# A Nanobody Against Bacterial VapC: A Study in Side-Chain Replacement

Target, ribonuclease VapC from bacteria: MASFFVDTNVFLRFLTNDDPAKAKRAETLFRDALRGKVKLATSLLVIAEIVWTLESFYKLEKSDIAAKVEKILNTPNLFCPETPLLFMALDLYVHANIDFVDAYNAFHMKEQGLTEILTYDRKHFARIPWVQIGEL
Starting nanobody, numbered sequentially from its first residue: QVQLVETGGGLVQPGGSLKLSCAASGSTGRIIAMGWYRQAPGKQRELVATMFGTVVLNSEDSVKGRFTISRDNAKNTVYLQMNSLKPEDTAVYYCNALFAGKDGELYWGQGTQVTVSS

A model of the two together, with the target as the first chain:
């Protein structure tokens, strides 16, 4: 069972080092998780917020963002729901330039047994062939 | 220019088998996803099966253990083994491939007709 939930800003301090003291404390936390001293949890919403913030506020390239998020998701004793879908969404995000949330939703809807999406963003979803764009 | 060529379609009796093949040529990029779709007369094109990397995404109802997708990455080729064919499997079968790139590029083949009939 996890001991602590980790919020978006702790990850951001670690990933950006924009506050070295807070970044160092976050690094120690994740090192303790690696060593099995603590068990951590976070949510897919925190992961989505990290992606958005690194892209929109910190202006990082998609490949850099994906590498940083994958490092988080691969941290031993750090649990996030739907980690396999998140890796696949990051792959589309970087290599097909599909918005991260759209990519996640395209895999998530398939796991729900849904094939049709109702959207006004036809251009993005037209590039995801296993998804059908329904009529509005 | 990328080209996708489907082969292996044709006329087959109910209960028969076909193996579809689709080879991609004219690209130097990594193929992110490659798969099969079908469109019966008067119906929307629907997913049959696709491979995203090594992960298979299937139409659960239509495949029910009868259709198997596989890839030969050295040949940039995807296959669809279709067993226990039924008249309702009659359709034009299309392959596609999503290539890695700056914006990603999705290409479709021209399709191959599969007809299941006595």
């Amino acid at each position: 069972m996890a001991s602590f939930f980790v919020d978006t800003n702790v990850f951001l301090r670690f990933l950006t080092n924009d506050d070295p003291a807070k970044a160092k404390r976050a690094e120690t936390l994740f090192r303790d998780a690696l060593r099995g001293k603590v068990k951590l949890a976070t949510s897919l919403l925190v992961i989505a917020e990290i992606v958005w913030t690194l892209e929109s506020f910190y202006k990082l390239e998609k490949s850099d963002i994906a590498a940083k998020v994958e490092k988080i998701l691969n941290t031993p004793n750090l649990f996030c729901p739907e980690t396999p879908l998140l890796f696949m969404a990051l792959d589309l995000y970087v290599h097909a330039n599909i918005d991260f949330v759209d990519a996640y939703n395209a895999f998530h809807m398939k796991e729900q047994g849904l094939t049709e999406i109702l959207t006004y963003d036809r251009k993005h979803f037209a590039r995801i062939p296993w998804v059908q764009i329904g009529e509005l | 220019q990328v080209q996708l060529v489907e082969t292996g379609g044709g006329l087959v009796q109910p209960g028969g088998s076909l193996k579809l093949s689709c080879a991609a040529s004219g690209s130097t990029g990594r193929i992110i996803a490659m798969g099969w779709y079908r469109q019966a007369p008067g119906k929307q094109r629907e997913l049959v099966a696709t491979m995203f990397g090594t992960v298979v995404l299937n139409s659960e109802d239509s495949v029910k253990g009868r259709f198997t997708i596989s890839r030969d990455n050295a040949k940039n080729t995807v296959y669809l083994q279709m067993n226990s064919l039924k008249p309702e499997d009659t359709a034009v079968y299309y392959c596609n491939a999503l290539f890695a790139g700056k914006d990603g590029e999705l290409y479709w083949g021209q399709g191959t007709q599969v007809t299941v009939s006595s």

Every structure and every binding effect described here was computed from models, not measured, and should be read as a prediction.

## N96->Y

This mutation replaced a small polar asparagine in CDR3 with tyrosine, a much larger aromatic residue. The variant outperformed the starting design in silico and became the incumbent. Binder N96 had rested against target P129, and Y96 kept that contact. Tyrosine offers a broader, partly nonpolar face, which probably suits a proline better than asparagine's short amide. The framework shifted too: A33 and L47 gained contacts with target W130 and T115, while Y37 exchanged its packing on P129 and W130, and a side-chain hydrogen bond to the W130 backbone, for packing on Q132.

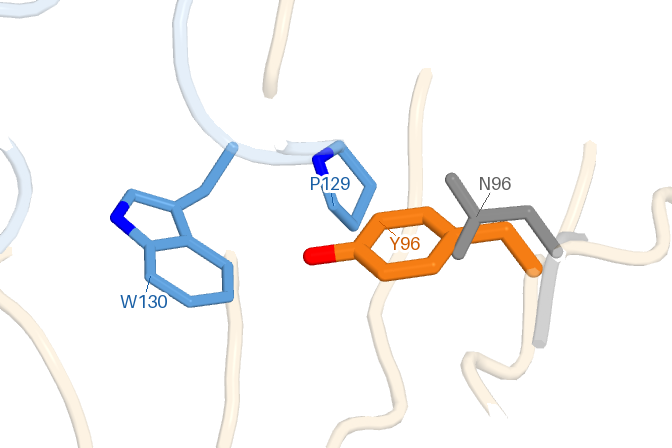
N96->Y, with the old side chain in gray, the new one in orange and target residues P129 and W130 in blue. These views use one predicted model apiece and draw its polar contacts as dashes; the text counts only contacts that most of the models share.

## G104->A

Glycine 104, also in CDR3, became alanine, a gain of a single methyl group. Predicted affinity fell sharply, and the incumbent was retained. G104 had made only slight contact with target H95 and A96, whereas A104 packed against A96. Two hydrogen bonds also appeared, one from R30 to H95 and one from the K102 backbone to N97. Against these gains, A33 lost its contact with W130, L47 its contact with T115, and N58 its packing on K110. The likeliest reading is that even a methyl group was too large here, and that the new local contact cost more than it returned.

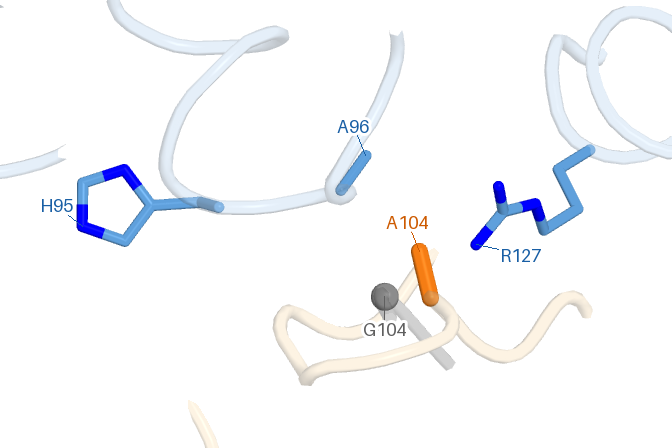
G104->A, shown with target residues H95, A96 and R127.

## G104->R

The same glycine was next replaced by arginine, which is long and positively charged. This variant was predicted to impair binding severely, and it was not carried forward. G104 had lain lightly against target H95 and A96. For R104 the modelling gave no placement reliable enough to read, so no replacement contacts can be described. The result fits the alanine variant: if a methyl group was already too much, a far bulkier side chain should fare no better.

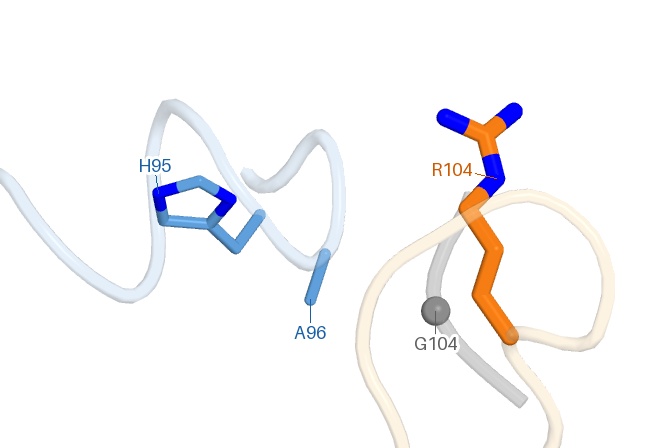
G104->R, with the variant laid onto the earlier design's pose beside target residues H95 and A96.

## L106->M

Leucine 106, near the end of CDR3, was exchanged for methionine, which is also nonpolar but longer and more flexible. The modelled interaction became much weaker, so the incumbent stood. Both side chains packed on target P129, and the variant even gained a contact between D103 and R127. What disappeared lay elsewhere: A33 on W130, Y37 on Q132 and L47 on T115. Since the contact at the mutated position survived, it cannot explain the drop. A difference in side-chain shape that disturbed the wider fit is a plausible inference, though no more than that.

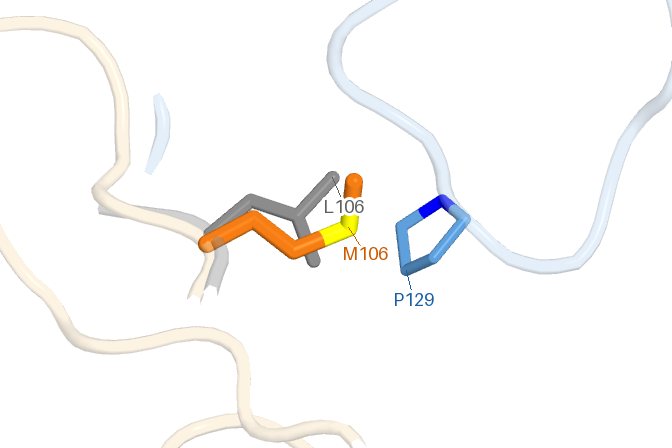
L106->M, shown with target residue P129.

## Y96->R

Position 96 was revisited, with the incumbent's tyrosine giving way to arginine. Predicted affinity again fell by a large margin, and Y96 stayed. The tyrosine had packed on target P129, while the arginine could not be placed with any confidence, leaving its contacts unknown. Proline offers nothing to balance a positive charge, so losing the aromatic ring in favour of a charged chain probably accounts for at least part of the decline.

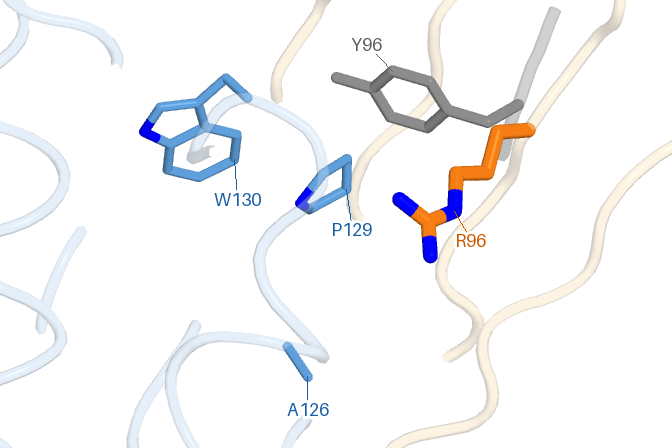
Y96->R, shown with target residues A126, P129 and W130.

## K102->N

Lysine 102 in CDR3 was changed to asparagine, which is shorter and carries no charge. The variant underperformed the incumbent in silico, by a clear but more moderate margin than a severe loss, and was set aside. Both the lysine and the asparagine sat at the fringe of the interface, scarcely in reach of target A96 and N97. No other contact was seen to change, so the modelled contacts do not explain the result.

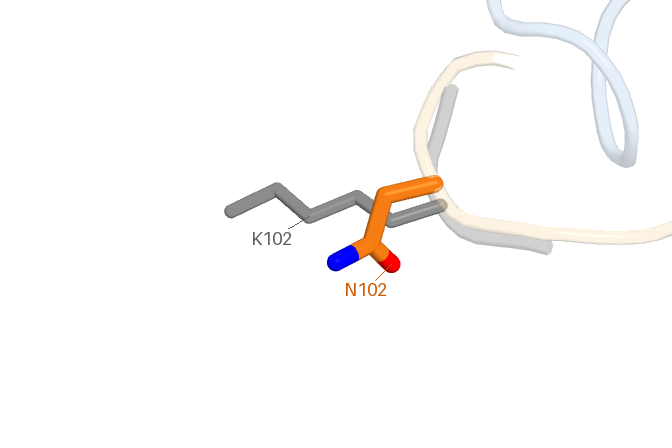
K102->N, where no target residue lies close enough to be drawn.

## L98->R

Here a nonpolar leucine in CDR3 was replaced by arginine. The mutation was expected to reduce affinity greatly, and the incumbent kept its leucine. L98 had packed on target P129, as Y96 and L106 did. No dependable position emerged for R98, so what it touched, if anything, remains unknown. A charged side chain in a spot that had served a nonpolar contact is the simplest explanation.

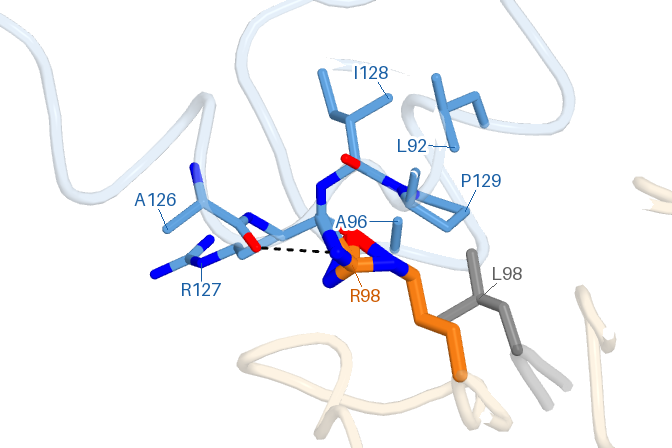
L98->R, shown with target residues L92, A96, A126, R127, I128 and P129.

## I32->L

Isoleucine 32 in CDR1 was exchanged for leucine, an isomer with the same atoms but a different branching pattern. This variant was predicted to improve binding and became the new incumbent. Both side chains packed on target H95. Nearby, R30 gained a hydrogen bond to H95. Farther off, N58 gave up a hydrogen bond from its own backbone to K110 and formed one from its side chain to the backbone of E111. With size and polarity essentially unchanged, the altered branching may have allowed a better fit, but the contacts do not prove it.

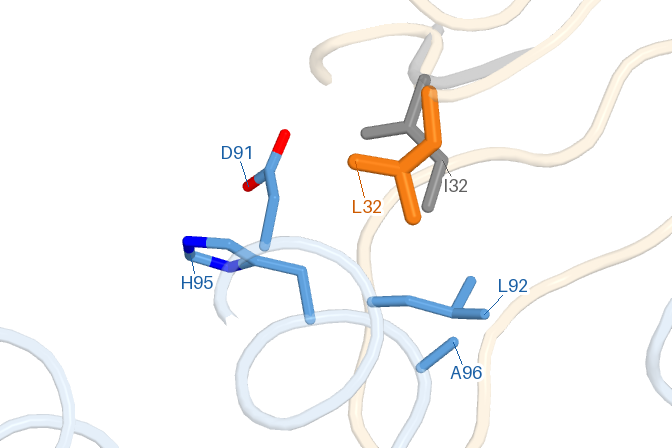
I32->L, shown with target residues D91, L92, H95 and A96.

## L32->F

The new leucine was then replaced by phenylalanine, bringing an aromatic ring to CDR1. Predicted binding deteriorated markedly, and L32 was kept. Leucine had packed on target H95, and an aromatic partner for a histidine might seem attractive on paper. The model, however, reached no trustworthy arrangement for F32, so no such pairing could be seen. The larger ring may simply have exceeded the space available.

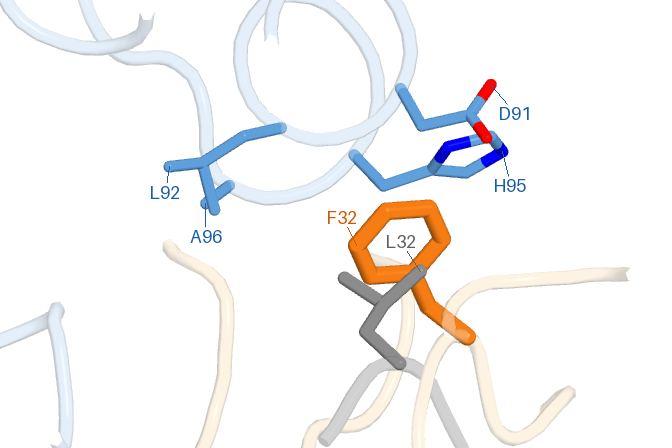
L32->F, shown with target residues D91, L92, H95 and A96.

## F52->M

Phenylalanine 52 in CDR2 became methionine, which is nonpolar but has no ring. The modelled interaction was far weaker, and the incumbent was unchanged. F52 had packed on five target residues: M88, D91, L92, F107 and W130. M52 kept the first four and lost W130. A33, Y37 and L47 also lost their contacts with W130, Q132 and T115, while N58 regained its backbone hydrogen bond to K110. A flexible chain probably substitutes poorly for a flat ring in a site that includes F107 and W130.

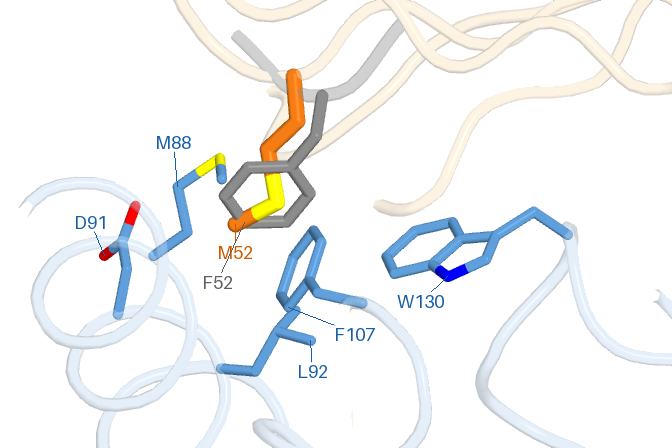
F52->M, shown with target residues M88, D91, L92, F107 and W130.

## L106->R

Position 106 was tried again, this time with arginine in place of leucine. The variant was expected to bind much less well, and L106 remained in the incumbent. The leucine had packed on target P129. The arginine's position was too uncertain to interpret, so its contacts cannot be compared. Adding positive charge where a nonpolar side chain had met a proline, with the target's own R127 nearby, was probably unfavorable.

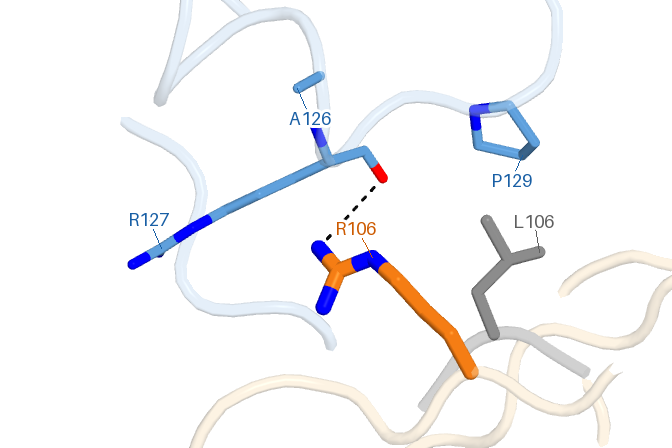
L106->R, shown with target residues A126, R127 and P129.

## A100->L

Alanine 100 in CDR3 was enlarged to leucine, keeping its nonpolar character. In silico this variant fell well short of the incumbent, which was left as it was. A100 had packed on target H95, next to G101, whose backbone hydrogen-bonded to the backbone of the same histidine. The model did not define where L100 would go. Because polarity hardly changed, the added bulk is the likeliest cause: the loop seems to lie too close to H95 for a larger side chain.

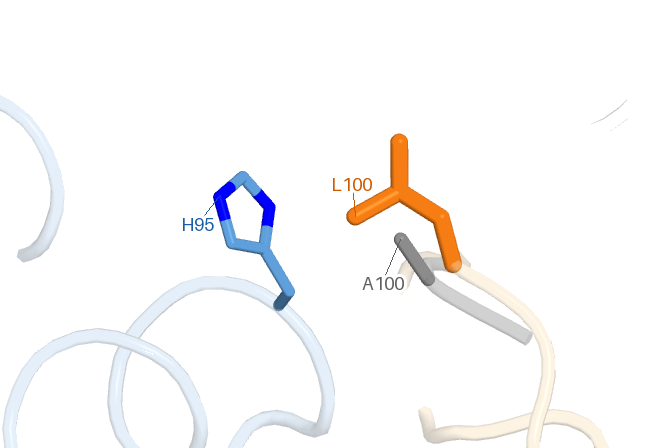
A100->L, shown with target residue H95.

## F52->Y

CDR2 position 52 now received tyrosine, which keeps phenylalanine's ring and adds a hydroxyl group. The mutation was predicted to enhance affinity, and Y52 entered the incumbent. All five packing contacts, with target M88, D91, L92, F107 and W130, were preserved. The side chain also formed hydrogen bonds to D91 and to the backbone of L92, and D103 gained packing on R127. The added polar group apparently found partners without disturbing the aromatic packing, a reasonable explanation for the gain.

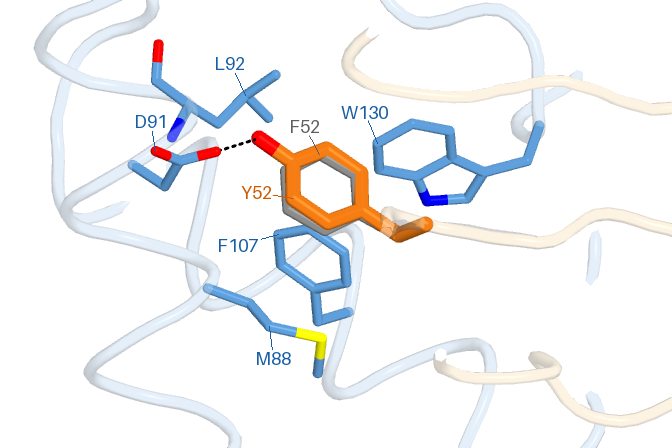
F52->Y, shown with target residues M88, D91, L92, F107 and W130.

## Y52->G

Tyrosine 52 was next cut back to glycine, which has no side chain beyond hydrogen. Predicted affinity dropped steeply, and the incumbent kept its tyrosine. Y52 had combined packing on five target residues with hydrogen bonds to D91 and the L92 backbone, none of which a glycine side chain could supply. The binding arrangement of this variant was itself unresolved, but the loss of so large a contact surface offers a sufficient reason.

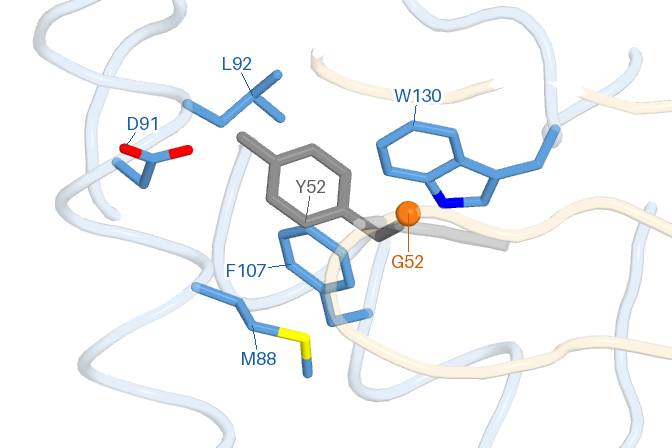
Y52->G, with the variant laid onto the earlier design's pose beside target residues M88, D91, L92, F107 and W130.

## Y52->L

Leucine was also placed at position 52, restoring a nonpolar side chain but neither ring nor hydroxyl. The variant was predicted to bind far more weakly than the incumbent and was dropped. Leucine could not have reproduced the tyrosine's hydrogen bonds to target D91 and the L92 backbone, and its own contacts were not reliably modelled. Together with the methionine result, this suggests that nonpolar character alone does not meet the needs of this site.

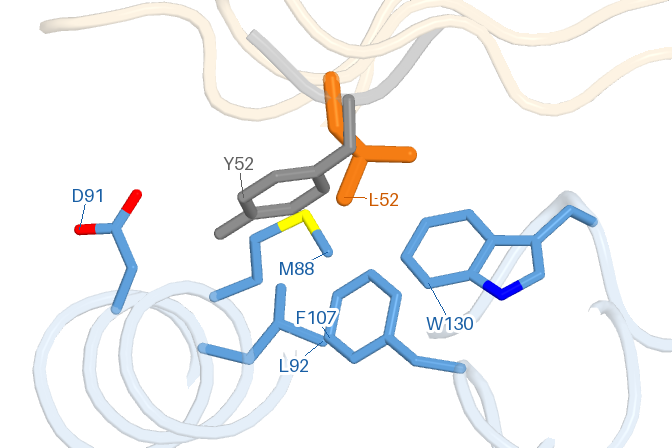
Y52->L, shown with target residues M88, D91, L92, F107 and W130.

## L32->R

Arginine was introduced at CDR1 position 32 in place of leucine. The modelled interaction weakened severely, and L32 was retained. The leucine had packed on target H95, but no credible placement was found for the arginine. Although acidic D91 lies in this region, R30 already formed a salt bridge with it in the starting design. A second, bulky positive charge probably had little to gain there, and the nonpolar contact was put at risk.

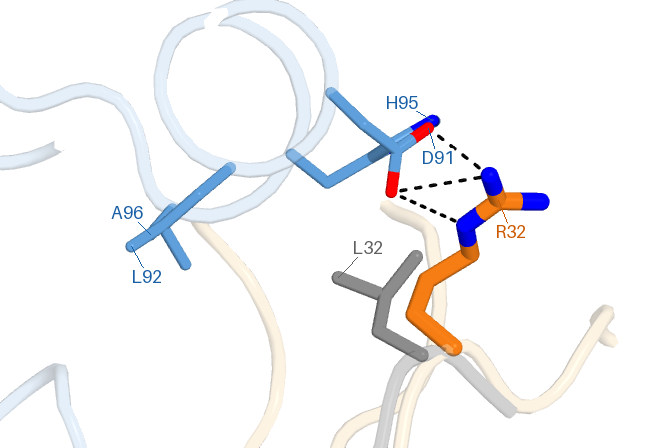
L32->R, shown with target residues D91, L92, H95 and A96.

## The Resulting Nanobody

The best design overall carried I32->L, F52->Y and N96->Y, and its predicted affinity was far above that of the starting nanobody.

Final nanobody: QVQLVETGGGLVQPGGSLKLSCAASGSTGRILAMGWYRQAPGKQRELVATMYGTVVLNSEDSVKGRFTISRDNAKNTVYLQMNSLKPEDTAVYYCYALFAGKDGELYWGQGTQVTVSS

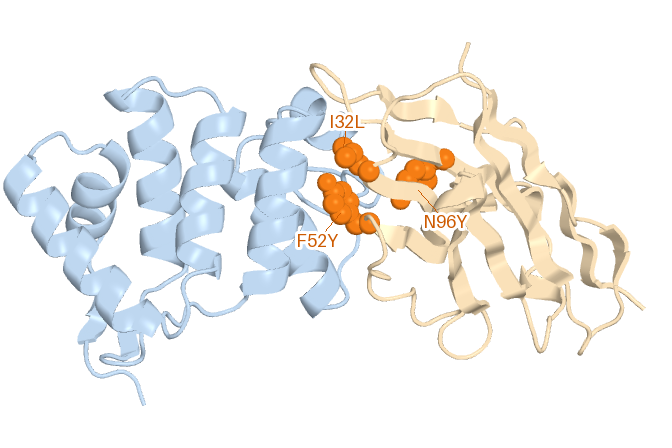
The whole final complex, with the target in pale blue, the binder in pale orange and the side chains that differ from the start as orange spheres.

## What This Target Wants From a Binder

The predictions favored a largely nonpolar, closely fitted interface with a few well-placed polar contacts. Position 52 was the clearest example. It faced M88, D91, L92, F107 and W130, and called for an aromatic ring. Tyrosine was preferred to phenylalanine, probably for its hydrogen bonds, while methionine, leucine and glycine all fared far worse.

Around P129, the models favored tyrosine at 96 and leucine at 98 and 106. Arginine was strongly disfavored at all three positions, and even methionine was a poor substitute at 106. Against H95, leucine was best at 32, ahead of isoleucine, with phenylalanine and arginine far behind. Position 100 favored a small alanine over leucine, and 104 favored glycine over both alanine and arginine. Lysine was preferred to asparagine at 102, for reasons the contacts did not reveal.

Several polar contacts in the final model were never tested by mutation: the salt bridges from R30 to D91 and from E60 to K110, and the hydrogen bonds from D103 to N97 and R127. They are sensible features to preserve, but their individual value is unknown.

The broader lesson is to judge a mutation by the whole interface. G104->A gained contacts and L106->M kept its own, yet both were predicted to bind far less well as contacts elsewhere disappeared. For this target, the predictions advise against adding bulk where CDR3 runs close to H95 and A96, placing arginine in the nonpolar contacts, or giving up the aromatic ring at position 52.